# Designing a minibinder against a Microbacterium cupin domain-containing protein

The target was a cupin domain-containing protein from Microbacterium.

Target sequence: MSALDAGSGLDAGAGSGVDAVAVASAGPDAGSGADAGAGSDAGSGIDAGSGIDARAVDLPHEALPAATVVSGSPTAALLPLATVGDTEVGIWEMTPGTASDTEADEVFVVLSGRAVIEFVSPPLPPLEVGPGSLVRLAEGMQTVWTVTETLRKVYVA

Starting binder: NRIERILEELEADPNVSPAKRRMLMRRRMRKEARAMEREGASPREIEEFKEELRRLYEERFGQ

Modelled complex:
């Protein structure tokens, strides 16, 4: 479904990315590869030299589109935080429920929560995820997420 | 033009959340900016592309 930026497969992971947030860092690293320098595209995020507690940040949840919801009333949030080289780093979170999705080319690590990811296309064995799970997803994968405990992950895409 | 193609591709997938669609837009923006660099576009031209894509994205999908 999402044919957008169907980047060539798995680009060996961490491509070079861009853009981030306003800088409090004293170092001149504001120009260190991020094309936004110390700024950010979204007006929020992590400047070079700064950090946040990814487990605690409030996330902008919204209901998932009805067409994607298989059961429950899940919500999800996506908060971009930084661009590193050509990749975006951010947080995604989904509350309990079951919903389908079209995946971006990404790697993520789960901070908290529990879910099972079913792979519809291409068909692969289901994957159980929880804190510490490090997962690779390819652009265009069709998945179904069944979340049983609100799942928060850091993604790189 | 490149912006219209990007917006059409984003619109073709009605089953992603608004936040996911915006993330996909940002991915396409980065990919296209890199292509523009390889084609010799100036930093100013690339910034104008990014600004215009954001503006037209909001016009088509915002609200």

None of these binders was made or assayed, so every structure and binding effect described here is a prediction.

## Helix 2 and the loop before it

Trial 1 introduced R26L and R28M into helix 2 of the starting binder, the initial reference. R26 had packed against target P80 and formed a salt bridge with target E88, whereas R28 had no stable contact. Predicted affinity fell sharply. The variant could not be placed reliably on the target, perhaps because leucine cannot pair with a carboxylate.

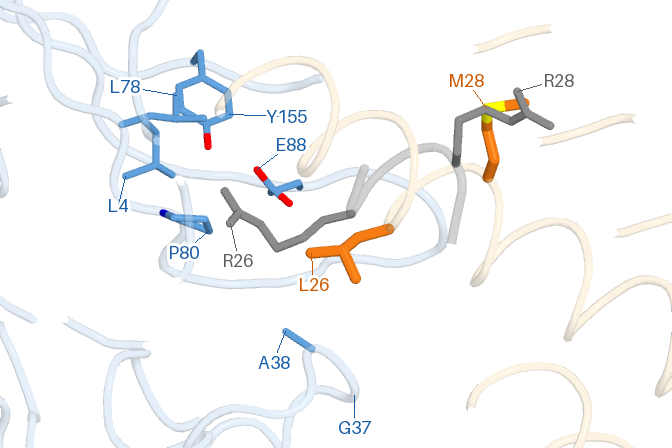
R26L and R28M near target L78, P80 and E88, with old side chains in gray, new ones in orange and target residues in blue. Throughout, dashed lines are the polar contacts of just the one model drawn; the discussion ignores those that don't recur across predictions.

Trial 2 combined S17T and R27K. In the binder's loop, S17 had rested on target P65, while R27 in helix 2 had formed salt bridges with target D5 and E139. Predicted binding was greatly improved, and this design became the reference. In a shifted pose, T17 hydrogen-bonded to target E62 and packed against it and L64, while K27 only grazed the target. Binder N15 and R26 also reached target T68 and D41, respectively. These gains may have outweighed the lost salt bridges, although neither mutation was tried alone.

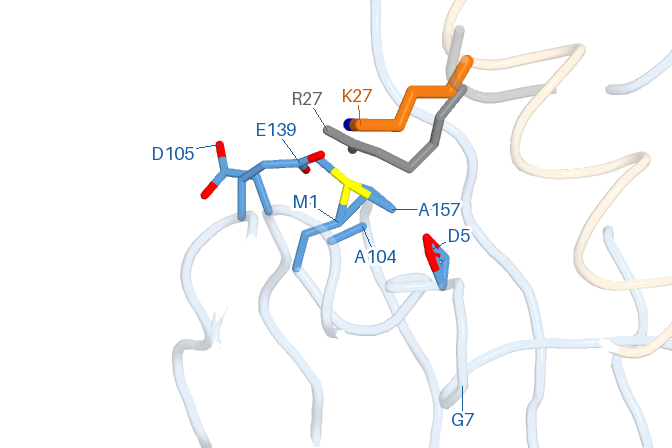
R27K with target D5, A104, D105, E139 and A157.

Trial 3 made A19V, R26L and M29V in helix 2. The backbone of A19 had hydrogen-bonded to target E62, R26 had paired with target D41 and E88, and M29 had made no lasting contact. The calculation strongly disfavored the combination. No dependable pose emerged, and the recurrence of R26L cast suspicion on the loss of that arginine.

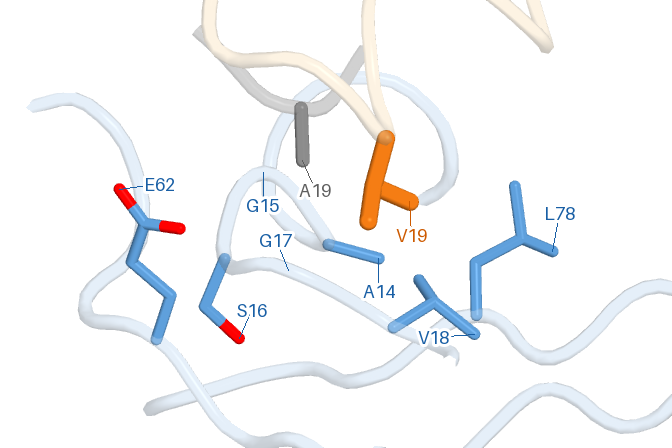
A19V with target E62, L78 and residues A14 to V18.

Trial 4 replaced two helix 2 arginines through R26F and R34Y. Besides the salt bridges of R26, the reference had one between R34 and target D86. The mutations were predicted to impair binding severely. Y34 still packed on target D86 and hydrogen-bonded to its backbone, but F26 found no steady partner, and the shifted pose cost binder R30 its hydrogen bond to target A157. Neutral rings were apparently poor substitutes for positive charges on this acidic surface.

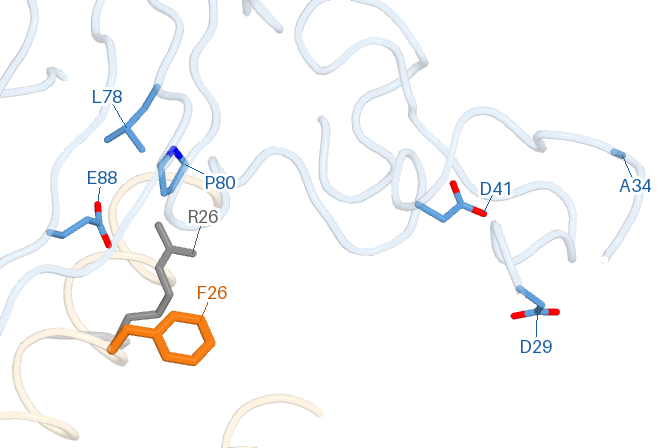
R26F with target D41, L78, P80 and E88.

Trial 5 introduced T17Y and A19W, at positions that had both hydrogen-bonded to target E62. A large drop in predicted affinity followed. The binder adopted a different pose, with Y17 against target L64, P65, T68 and D101, and W19 against target L78 and W92. These contacts did not explain the loss, although bulk at position 19 may have displaced the helix.

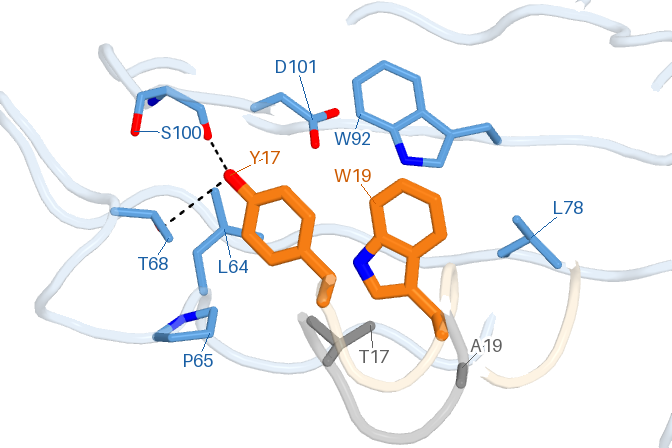
T17Y and A19W with target L64, P65, T68, L78, W92 and D101.

## The charged faces of helices 2 and 3

Trial 6 paired R26H with R30E. Like its neighbor R26, binder R30 had formed a salt bridge with target E88, and it had also hydrogen-bonded to the backbone of target D86 and A157. The pair was predicted to be highly damaging. The binding pose was uncertain, plausibly because histidine is mostly uncharged and glutamate would repel the nearby acids.

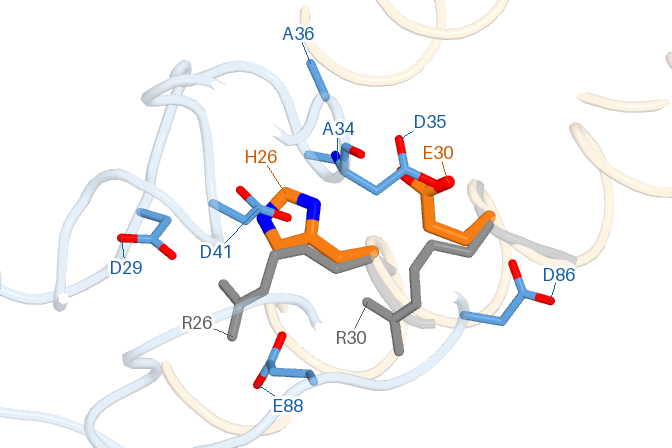
R30E and R26H, with the variant laid onto the earlier pose, near target D41, D86 and E88.

Trial 7 made R30Q and R34S, replacing the helix 2 arginines that had held target D86, E88 and A157. Predicted binding was greatly reduced. No reliable complex was obtained, suggesting that polarity alone could not replace arginine's charge and reach.

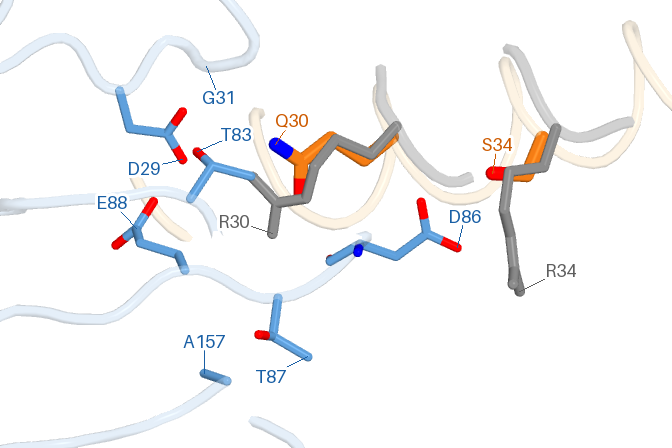
R30Q and R34S with target T83, D86, E88 and A157.

Trial 8 combined K20S in helix 2 with K50M in helix 3. K20 had formed a salt bridge with target D101 and a hydrogen bond to the backbone of target T102, and K50 had paired with target D35. Predicted affinity fell. In a different pose, S20 hydrogen-bonded to target D101, while M50 had no stable partner. One hydrogen bond probably compensated poorly for the missing charges.

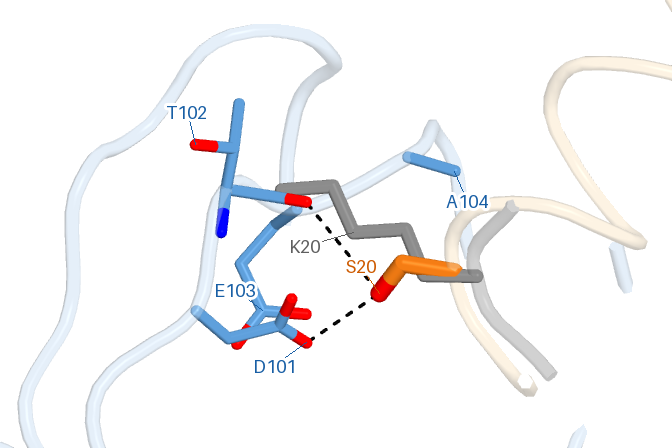
K20S, with the old binder laid onto the new pose, near target D101, T102, E103 and A104.

Trial 9 introduced K20W and R54H. K20 had engaged target D101 and T102, whereas R54 in helix 3 had only brushed target A34. This variant was heavily disfavored by the calculation. It had no convincing pose, and the replacement of the well-connected lysine seemed the likelier cause.

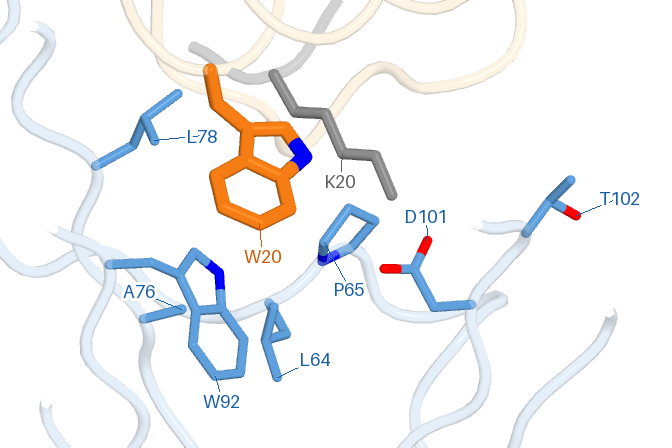
K20W with target L78, W92, D101 and T102.

Trial 10 made M23N and R30H in helix 2. M23 had packed against L78 on a target strand, and R30 had linked target D86, E88 and A157. The calculation predicted a severe impairment of binding. The binder's position was again unresolved. Asparagine offers little to a leucine surface, and histidine lacks arginine's reach, so either mutation could have contributed.

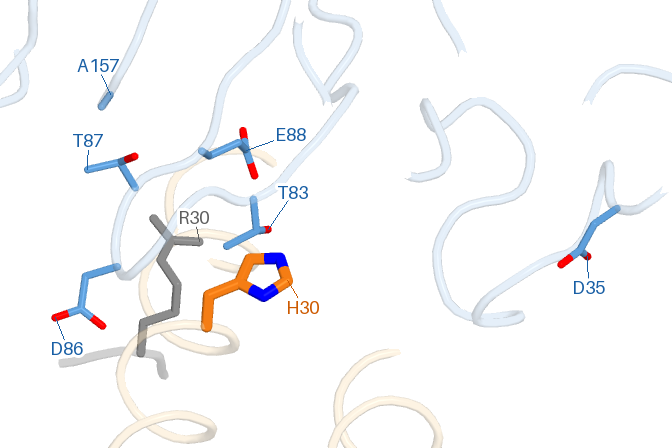
R30H with target D86, T87, E88 and A157.

## The first turns of helix 2 and their surroundings

Trial 11 combined A19F, M23I and R26N. The original residues had supplied a backbone hydrogen bond to target E62, packing on target L78, and salt bridges to target D41 and E88, respectively. Predicted affinity dropped steeply. In a different pose, F19 lay on target L78, W92, E106 and Y155, I23 moved to target A104 and A157, and N26 hydrogen-bonded to target E88. As with W19, a large ring accompanied a rearranged complex, and its packing apparently did not make up for what was lost.

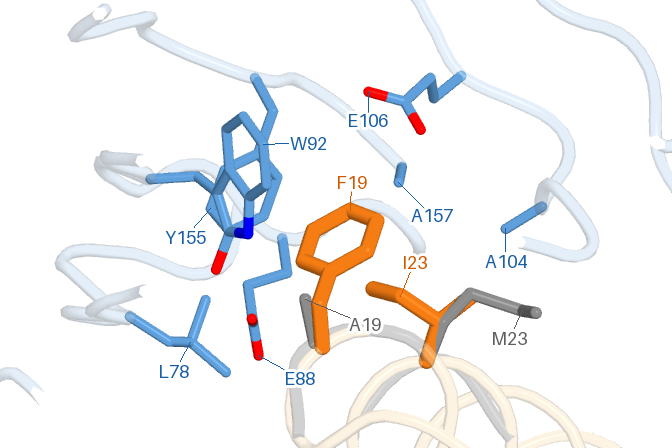
A19F and M23I, with the old binder laid onto the new pose, near target L78, W92, A104, Y155 and A157.

Trial 12 introduced V16W and K20F. V16 in the binder's loop had made only glancing contact with target P65, while K20 had bound target D101 and T102. Predicted binding was much reduced. Both rings merely skimmed the target, and the shifted pose separated binder T17 from target L64 and binder A19 from target E62. The result again suggested a need for positive charge at position 20.

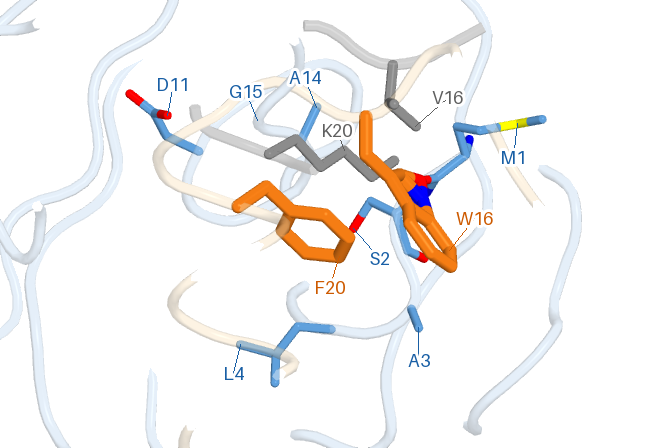
K20F and V16W with target residues M1 to L4, D11, A14 and G15.

Trial 13 made D13R and T17W in the loop and M23F in helix 2. D13 had lacked a steady contact, T17 had engaged target E62 and L64, and M23 had touched target L78. The combination was predicted to be advantageous and became the reference. W17 spread over target E62, L64, P65 and A76, while F23 packed against target L78, E88, A104, Y155 and A157. R13 only grazed target T102, and a shift in pose broke the hydrogen bond from binder A19. Broader aromatic packing was the likely benefit, though the individual contributions were not separated. The earlier ring at position 17, tyrosine, had been accompanied by A19W and so offered no clean comparison.

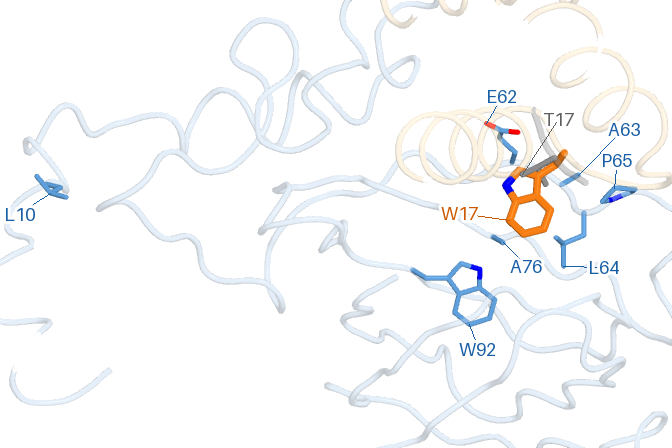
T17W with target E62, L64, P65, A76 and W92.

Trial 14 paired R13Y with P18F. R13 had lightly touched target T102, and P18, at the start of helix 2, had packed on target E62. Predicted binding was essentially unchanged, and the reference was retained. Y13 made no steady contact, while F18 packed on target E62 and hydrogen-bonded to it through the backbone. As the pose shifted, binder A19 regained its bond to target E62, and binder N15 moved from target T68 to A67. These contacts brought no evident net gain.

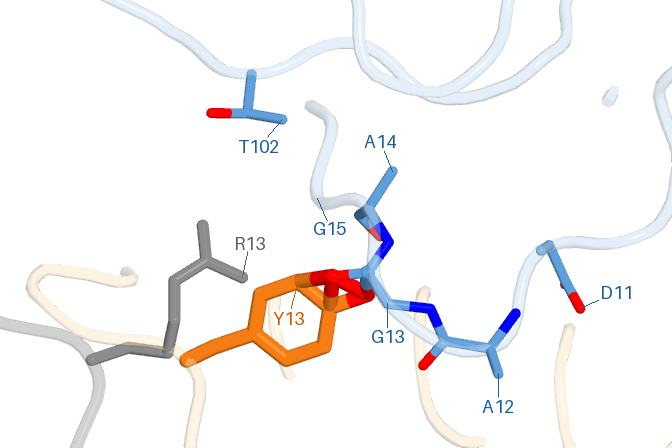
R13Y with target T102 and residues D11 to G15.

Trial 15 introduced P18N and M25R in helix 2. P18 had rested against target E62, and M25 had scarcely reached target D35. Predicted affinity rose, making this design the reference. The backbones of N18 and A19 hydrogen-bonded to target E62, and R25 formed a salt bridge with target D35. In the shifted pose, binder R54 paired with target D41, and binder N15 exchanged target T68 for A67. Replacing proline frees a backbone NH, but F18 had offered the same bond without a net benefit, so the added salt bridges were the more plausible explanation.

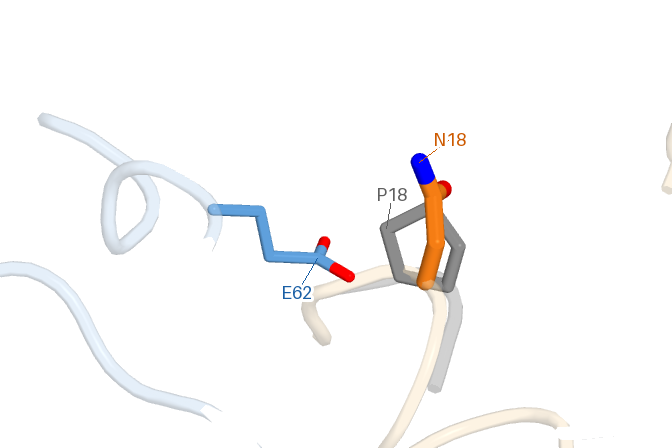
P18N with target E62.

Trial 16 combined R13P, N18S and R54M. R13 had brushed target T102, the N18 backbone had bonded to target E62, and R54 had paired with target D41. The mutations were predicted to impair binding, and the reference stood. S18 preserved the backbone bond, but P13 and M54 had no stable contacts, and binder N15 left target A67 as the pose shifted. Losing the helix 3 salt bridge probably mattered, although proline may also have constrained the loop.

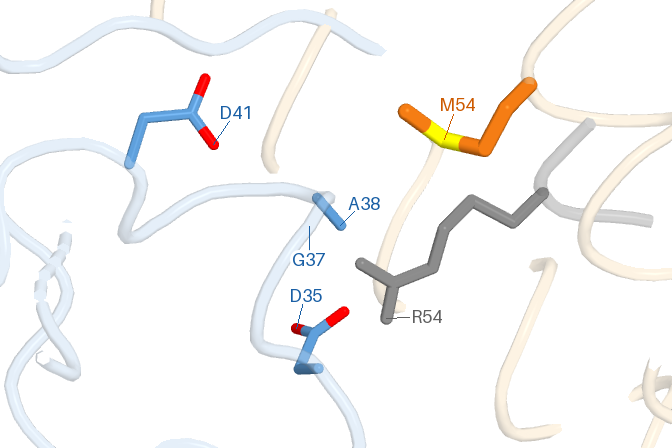
R54M with target D35, G37, A38 and D41.

## The interface as a whole

The best design came from trial 15 and carried D13R, S17W, P18N, M23F, M25R and R27K relative to the start. Its predicted binding was greatly improved, and its interface was modelled with confidence.

Final binder: NRIERILEELEARPNVWNAKRRFLRRKRMRKEARAMEREGASPREIEEFKEELRRLYEERFGQ

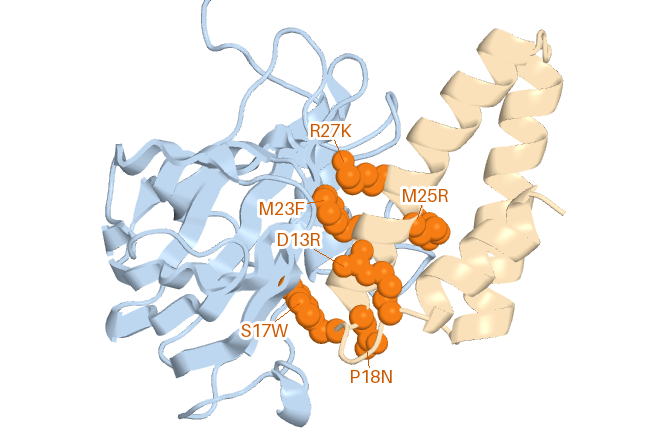
The final complex, with the target in pale blue, the binder in pale orange and side chains that differ from the start as orange spheres.

The predictions favored a basic binder face matched to the target's acids. On the binder, K20 served target D101, R26 and R30 served target E88, and R34 served target D86. Every variant that replaced one of these residues was disfavored, although each also carried another mutation. Binder R25 and R54 extended the pattern to target D35 and D41, while lysine sufficed at position 27.

Aromatic side chains were favored where they met a largely nonpolar surface. In the final model, binder W17 covered target L64, P65, A76, A77, L78 and W92, and binder F23 lay against target L78, A104, Y155 and A157. Between these anchors, the backbone at binder positions 18 and 19 hydrogen-bonded to target E62, with alanine retained at 19.

The calculations thus favored keeping the salt bridges and placing large rings at binder positions 17 and 23. They argued against added bulk at 19, asparagine at 23, and neutral or acidic replacements at 20, 26, 30 and 34.